# Redesigning a nanobody against the VAMP7A longin domain

The starting design is a nanobody modelled against a helix and neighbouring strand of the longin domain of vesicle-associated membrane protein 7A from Dictyostelium discoideum. Every structure and change in binding described here is predicted, not measured.

Target sequence: ILYACVSYKGVCLVEHKIANGNFIDLARRLITKIPPTSKKIYTSENHNFHYISENDLAFLCLCHEKLGVQIPSEFLSDIRQQFIRSYGQSFSQNSPTATYDPFIRVL

Starting binder sequence: QVQLQESGGGLVQAGGSLRLSCTTSGFTSDIDEISWFRQAPGEEREFVGAIYWSSGSPYYADSVKGRFTISRDNAKNTFYLQMNSLKTEDTAVYYCAAFVIYEEENSPRLYWGQGTQVTVSS

Predicted complex (target, then binder):
């Protein structure tokens, strides 16, 4: 997993990346386009963008296409479950900076 | 060939204004948005603002809101970034980019210009 993000209503709450690059910028733009409830895989230039969303809470990861679909799908399901357990009643798009930074260790 | 080209960069004193241009060509699909980014030396590239292609509605990063304005010409192939009340921290290479989603292939793309230098002196 090269990059992961949790967003709410198109605003990134917390993210983690292993590398910099144009695909990271593309992932950050794509987050703003995620429907309120959706599940999709985008492919661009040997990279896959996997996301799931429900009630405007979205989880996206970027990986090389050779990783396949199973590992990213299980990763998104796992981080979603953990995020909701940790913050399910207390998150917003206007939270103070670094509010969700403890979740970086899960990403 | 998809191309974006920035122009209008230069040296300006703090408090001054500068207008950047971005010319687009070679697109075979509808563009979702045209955006501006900037990158200072040793820093990650930062989103500045964007304009939706179809509606012409702009939006901005908090750091530039109220100071920068994005617009387009009537031909819709040239986009502008008007920068007012410039600060030394606005010094960076500025890039325009086009975000395109090829829906039949589920393939998002960002197309980048070459960049134009903006230097704000105190």
């Amino acid at each position: 997993i090269l990059y992961a993000c949790v967003s709410y209503k198109g605003v990134c709450l917390v993210e983690h990346k292993i590398a910099n690059g144009n695909f990271i910028d593309l992932a950050r733009r794509l987050i703003t386009k995620i429907p309120p409830t959706s599940k999709k895989i985008y492919t661009s230039e040997n990279h896959n963008f996997h996301y799931i969303s429900e009630n405007d809470l979205a989880f996206l990861c970027l990986c090389h296409e050779k990783l396949g679909v199973q590992i990213p799908s299980e990763f998104l399901s796992d981080i979603r479950q953990q995020f909701i357990r940790s913050y399910g009643q207390s998150f917003s798009q206007n939270s103070p900076t670094a509010t969700y930074d403890p979740f970086i260790r899960v990403l | 060939q998809v191309q974006l080209q920035e122009s209008g960069g230069g040296l300006v004193q703090a408090g001054g204004s500068l207008r950047l241009s971005c010319t687009t060509s070679g697109f075979t699909s509808d563009i979702d948005e045209i955006s501006w980014f900037r990158q200072a030396p040793g820093e990650e590239r930062e989103f500045v603002g964007a304009i939706y292609w179809s509606s012409g509605s702009p939006y901005y990063a908090d750091s530039v809101k109220g100071r920068f304005t994005i617009s387009r010409d009537n031909a819709k192939n040239t986009f502008y970034l008007q920068m007012n009340s410039l600060k030394t921290e606005d010094t960076a290479v500025y890039y325009c980019a086009a975000f395109v989603i090829y829906e039949e292939e589920n393939s998002p793309r960002l197309y980048w210009g070459q960049g134009t230098q903006v230097t704000v002196s105190s």

Numbering is sequential along each chain, not by an antibody scheme. In the binder's CDR1 loop, Asp32 forms a salt bridge with target Lys33, and Glu33 with target Arg29 and Lys33. Binder Phe37, Phe47 and Tyr59 also surround that arginine. In CDR3, Phe99, Pro108 and Leu110 cover the helix around target Leu26 and Leu30, while binder residues 106 to 109 follow the strand.

Mutant 1. Pro108→Tyr with Arg109→Asn gives a large predicted loss against the start. The proline nestles among target Leu26, Leu30 and Tyr42, and the arginine pairs with target Glu45. The mutant cannot be placed reliably, perhaps because tyrosine is too bulky for that hollow.

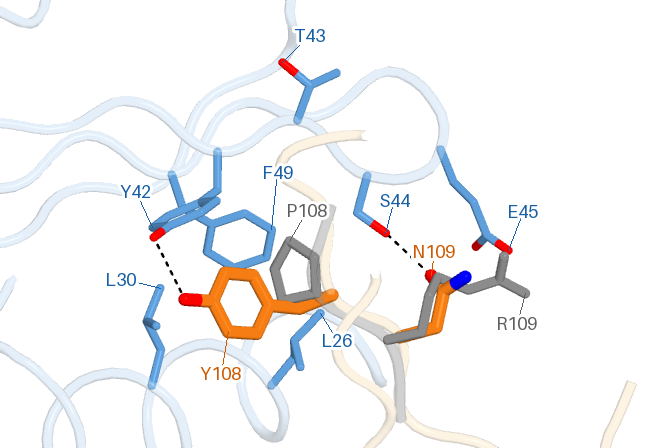
Pro108→Tyr and Arg109→Asn with target Leu26, Leu30, Tyr42 and Glu45, showing old side chains in gray, new ones in orange and target residues in blue. Here and below, any dashes link polar atoms that lie close in one sampled model; the text goes by what most predictions agree on, which may be fewer bonds.

Mutant 2. Phe99→Met, Ser107→Arg and Arg109→Glu are together predicted to be beneficial, making this the running best. Methionine keeps the ring's four helix partners, while Arg107 loses serine's hydrogen bond to the target Thr43 backbone. Glu109 hydrogen-bonds to target Ser44 but puts a like charge beside Glu45. Added packing by binder Tyr52 and Ile101 may compensate; no single substitution can be credited.

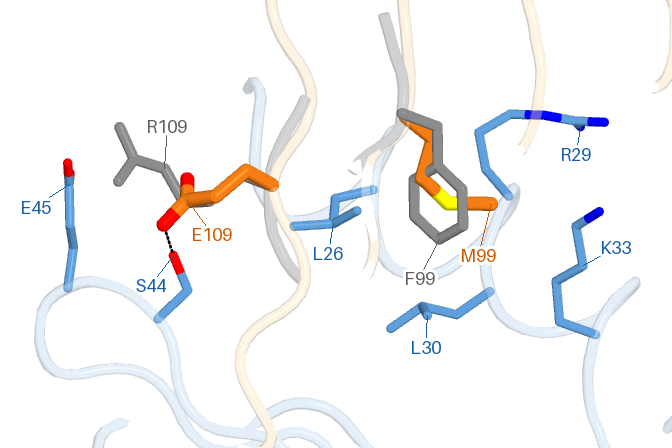
Phe99→Met and Arg109→Glu with target Leu26, Leu30, Ser44 and Glu45.

Mutant 3. With Met99→Phe and Arg107→Lys, the design is less likely to bind, by the model. Both positions keep their partners. Salt bridges to target Lys33 return, but binder Tyr52 stops packing there and binder Arg45 loses its bridge to target Asp25. This exchange does not clearly explain the loss.

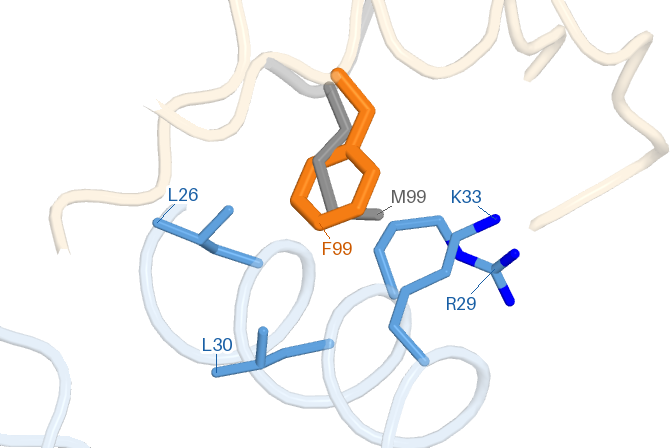
Met99→Phe with target Leu26, Arg29, Leu30 and Lys33.

Mutant 4. Ala50→Leu and Leu110→Trp are predicted to be strongly deleterious. Ala50, in CDR2, grazes target Arg29, and Leu110 rests against target Asp25 and Leu26. No dependable pose emerges, suggesting that one or both sites lack room for a larger residue.

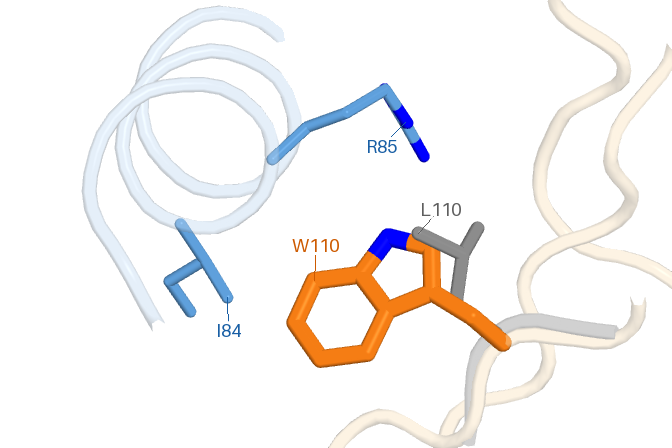
Leu110→Trp with target Ile84 and Arg85, the old binder overlaid on the new pose.

Mutant 5. For Glu103→Phe with Asn106→Trp, the predicted effect is strongly negative. Glu103 bonds to target Lys40 and Tyr42, and Asn106 pairs backbones with target Thr43. Phenylalanine cannot replace the glutamate's polar bonds, a possible cause, but the new pose is too uncertain to interpret.

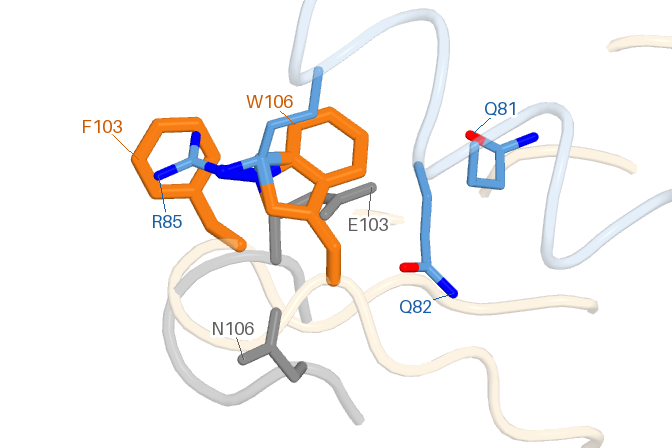
Glu103→Phe and Asn106→Trp with target Gln81, Gln82 and Arg85, the old binder overlaid on the new pose.

Mutant 6. Asp32→Trp, Asn106→Gln and Arg107→His bring a large predicted loss. The strand contacts look sound: Gln106 keeps asparagine's, and His107 adds a hydrogen bond to target Thr43. The cost may lie on the helix, where Trp32 trades a backbone hydrogen bond to target Lys33 for packing, and binder Phe37, Tyr52 and Met99 each lose contact with a partner.

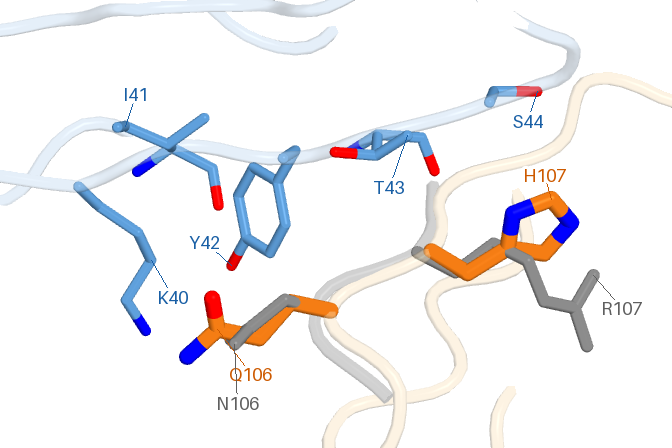
Asn106→Gln and Arg107→His with target Tyr42, Thr43 and Ser44.

Mutant 7. Asp32→Tyr with Glu109→Asn is predicted to be deleterious. Asn109 keeps the hydrogen bond to target Ser44 and removes the like charge, which ought to help. Tyr32, however, replaces the backbone bond to target Lys33 with packing, and binder Tyr52 and Met99 leave that lysine. An aromatic at 32 may crowd its neighbours.

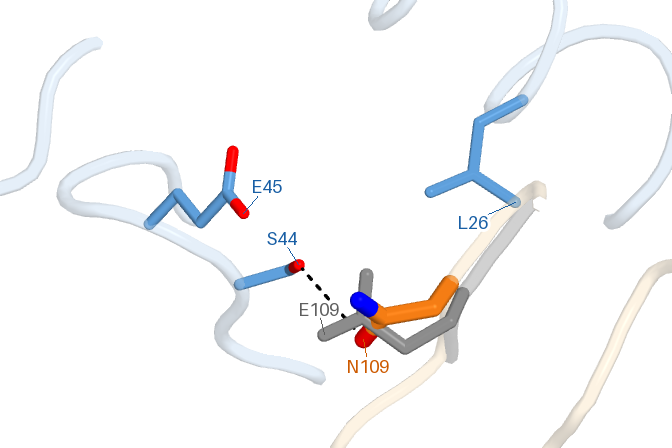
Glu109→Asn with target Leu26, Ser44 and Glu45.

Mutant 8. Ala50→Tyr and Leu110→His make the design far less likely to bind, by the model. Rings replace the small alanine near target Arg29 and the leucine against target Asp25 and Leu26, and the binder finds no convincing position. As in mutant 4, poor fit at either site is plausible.

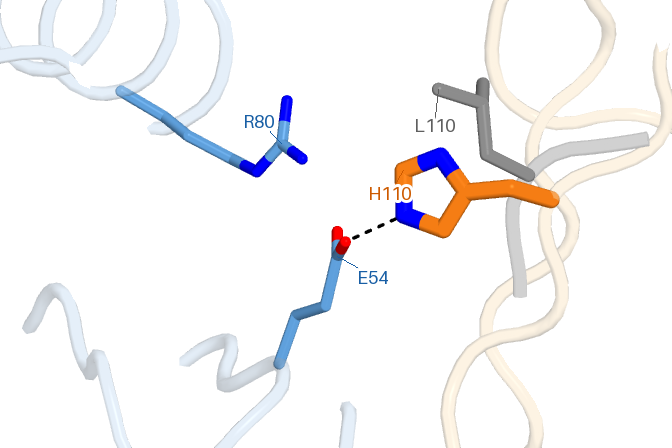
Leu110→His with target Glu54 and Arg80, the old binder overlaid on the new pose.

Mutant 9. Asp32→Gln, Arg107→Gln and Glu109→Val are predicted to be neutral, so the running best stands. Gln32 and Val109 give up hydrogen bonds to target Lys33 and Ser44, respectively. Gln107 now leans on that serine, and the like charge near target Glu45 disappears, so small effects may cancel.

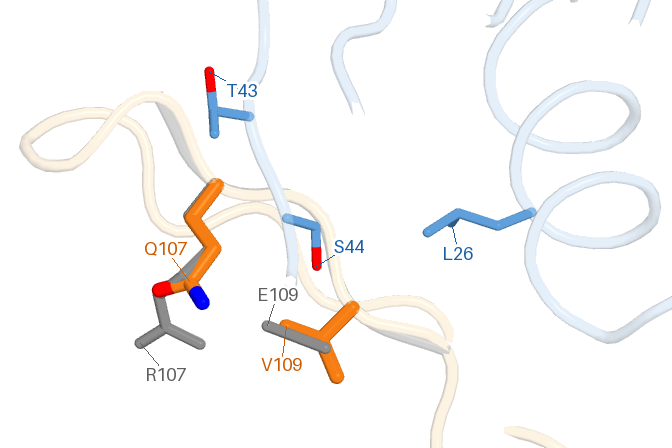
Arg107→Gln and Glu109→Val with target Leu26, Thr43 and Ser44.

Mutant 10. The predicted effect of Glu33→Gln, Glu103→Trp and Glu109→Phe is strongly negative. The three glutamates engage target Arg29, Lys40 and Ser44, respectively, and without them the pose is unreliable. Removing two salt bridges at once is a likely contributor.

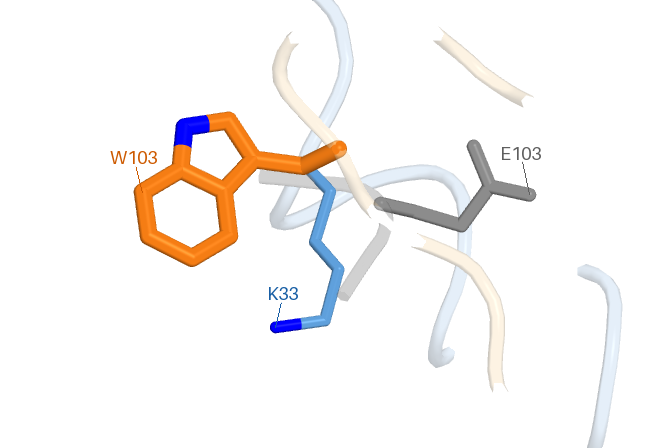
Glu103→Trp with target Lys33, the old binder overlaid on the new pose.

Mutant 11. Arg107→Lys with Pro108→Ile yields a slight predicted gain, and both are carried forward. Lysine, like arginine, only brushes the strand. Isoleucine keeps proline's contacts with target Leu26, Leu30, Tyr42 and Phe49 and adds a backbone hydrogen bond with target Thr43. Proline lacks a backbone NH, so supplying one may help, although restored CDR1 salt bridges to target Lys33 could also contribute.

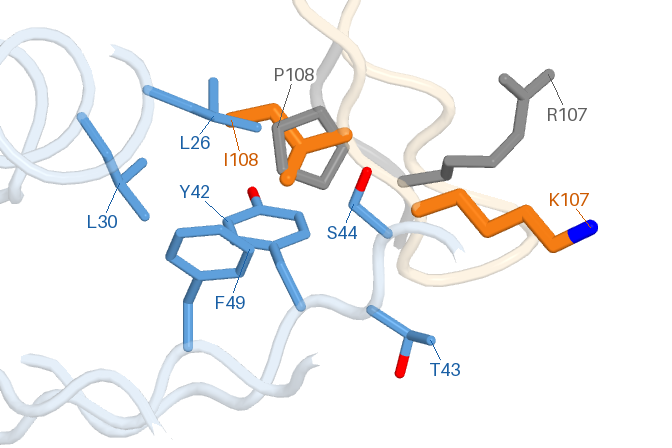
Arg107→Lys and Pro108→Ile with target Leu26, Leu30, Tyr42, Thr43 and Phe49.

Mutant 12. Glu104→Arg and Glu109→Tyr leave predicted binding about the same and are not kept. Neither residue at 104 makes a lasting contact. Tyr109 loses the hydrogen bond to target Ser44 and merely skims the surface, suggesting that this bond is dispensable.

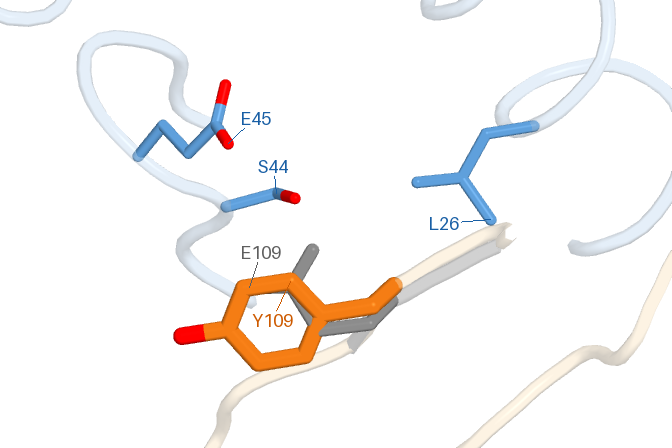
Glu109→Tyr with target Leu26, Ser44 and Glu45.

Mutant 13. Glu33→Ala, Tyr52→Thr and Glu109→Tyr produce a large predicted loss. Alanine touches target Arg29 but cannot form glutamate's salt bridges to it and target Lys33. Position 52 stays peripheral, Tyr109 makes no steady contact, and framework contacts shift. Since Tyr109 is tolerated in mutant 12, the missing charge at 33 is the likeliest cause.

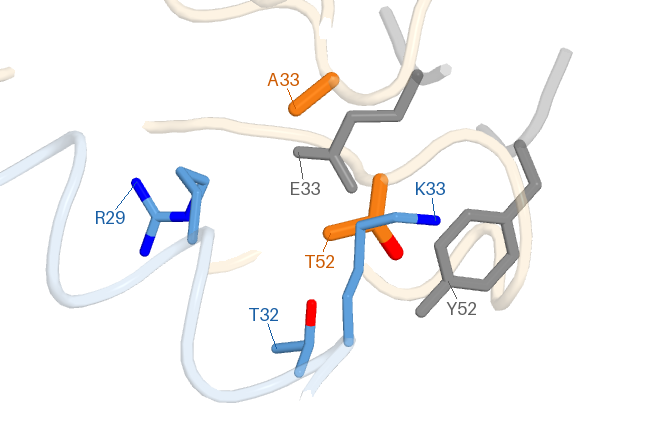
Glu33→Ala and Tyr52→Thr with target Arg29, Thr32 and Lys33.

Mutant 14. With Met99→Phe and Glu109→Ser, the design is slightly more likely to bind, by the model, and becomes the running best. Methionine by now packs only against target Arg29 and Lys33; the ring also reaches Leu26 and Leu30. Serine gives up the bond to target Ser44 but removes the like charge beside Glu45. Given mutant 3, phenylalanine's value seems to depend on its neighbours.

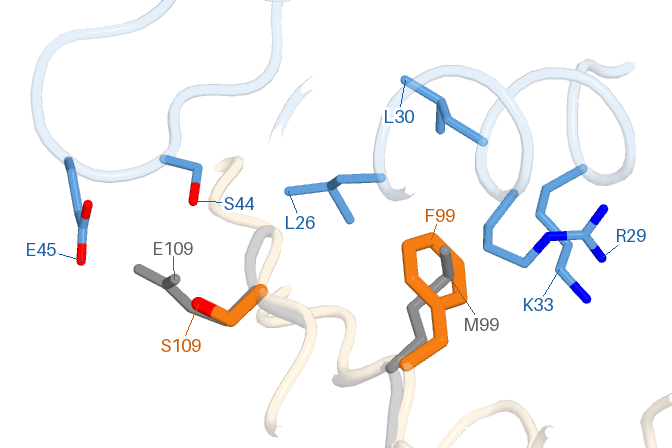
Met99→Phe and Glu109→Ser with target Leu26, Leu30, Ser44 and Glu45.

Mutant 15. Asp32→Glu with Ile108→Phe is predicted to be strongly deleterious. Glu32 retains the salt bridge to target Lys33. Phe108 occupies isoleucine's hollow but loses the backbone bond with target Thr43, while binder Glu33 and Phe99 let go of target Lys33. The larger ring may push the binder out of alignment.

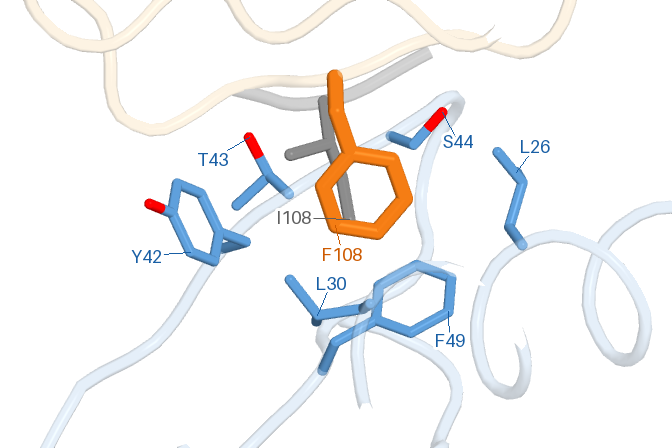
Ile108→Phe with target Leu26, Leu30, Tyr42, Thr43 and Phe49.

Mutant 16. Asp32→Glu, Asn106→Gly and Lys107→Ser are predicted to be neutral, leaving the running best unchanged. Glu32 drops the salt bridge to target Lys33, and position 107 remains marginal. Glycine loses the hydrogen bond to target Lys40 but keeps the backbone pairing with Thr43, which may matter more. Tolerance of Glu32 here points to Phe108 as the problem in mutant 15.

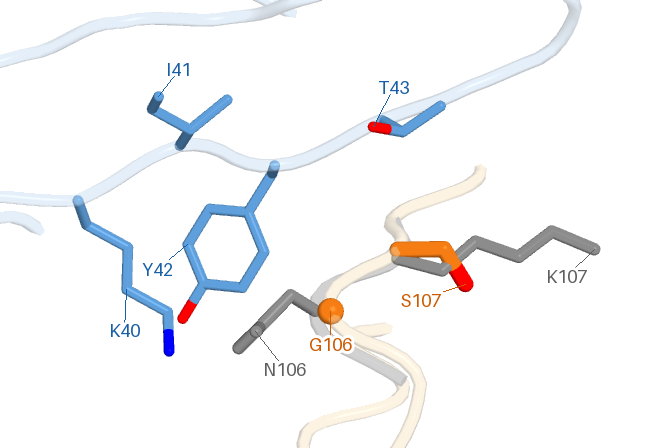
Asn106→Gly and Lys107→Ser with target Lys40, Ile41, Tyr42 and Thr43.

Mutant 17. For Glu33→Met with Ile101→Tyr, the predicted effect is strongly negative. Methionine removes the charge that pairs with target Arg29 and Lys33, and tyrosine enlarges a side chain lying against target Tyr42. No trustworthy pose results, and either substitution could be responsible.

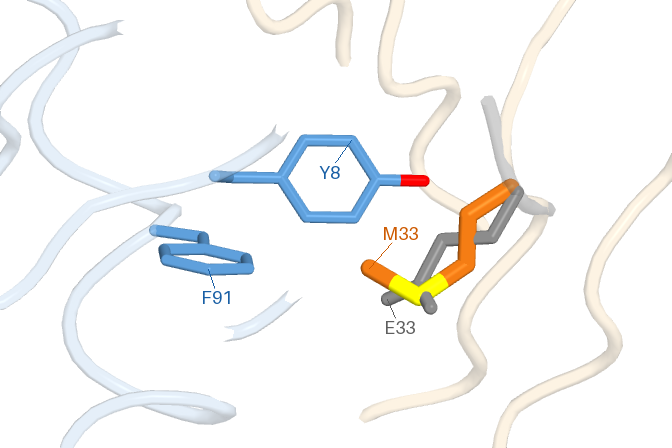
Glu33→Met with target Tyr8 and Phe91, the old binder overlaid on the new pose.

Mutant 18. Tyr52→Trp and Phe99→Met give a predicted loss. Tryptophan presses on target Lys33, which tyrosine only grazes, but both CDR1 salt bridges to that lysine vanish. Methionine also fails to reach target Leu30. The added packing apparently does not repay these losses.

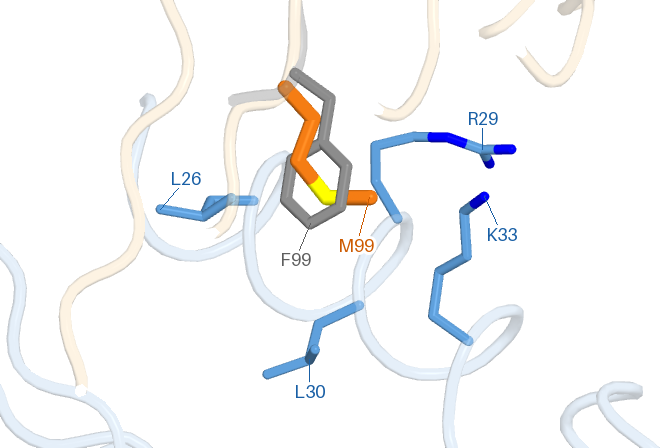
Phe99→Met with target Leu26, Arg29, Leu30 and Lys33.

The overall best is mutant 14, which has a confidently modelled interface and is predicted to be far more likely to bind than the start. Its net substitutions are Ser107→Lys, Pro108→Ile and Arg109→Ser, with position 99 back to phenylalanine.

Final binder sequence: QVQLQESGGGLVQAGGSLRLSCTTSGFTSDIDEISWFRQAPGEEREFVGAIYWSSGSPYYADSVKGRFTISRDNAKNTFYLQMNSLKTEDTAVYYCAAFVIYEEENKISLYWGQGTQVTVSS

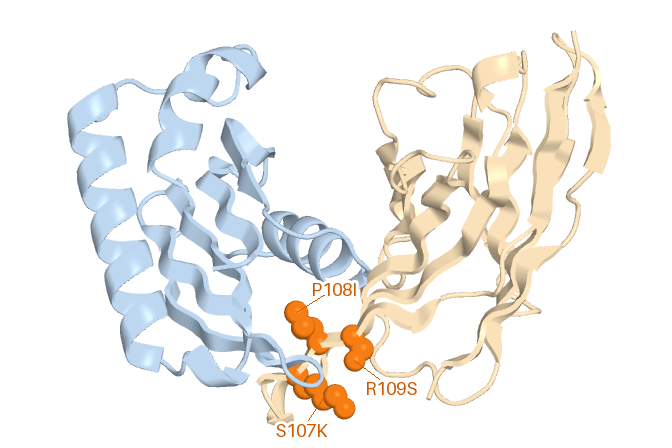
The final complex, with the target pale blue, the binder pale orange and side chains that differ from the start as orange spheres.

The predictions favor a fitted hydrophobic centre bordered by acidic residues. Binder Phe99, Ile108 and Leu110 cover the patch around target Leu26 and Leu30, and the backbones of binder 106 and 108 pair with target Thr43. Binder Glu33 meets target Arg29 and Lys33, and binder Glu103 meets target Lys40. Binder Phe37, Arg45, Phe47, Tyr59 and Trp112, never varied, complete the helix contact. Binder positions 104, 107 and 109 appear more permissive.

The predictions disfavor removing the binder's glutamate at 33 or 103, placing aromatics at 32 or 108, and enlarging 50 and 110 together. Because every mutant combines substitutions, these preferences are inferences, but they suggest keeping those two charges and the backbone pairing, and filling the hollow at 108 with a medium-sized aliphatic side chain.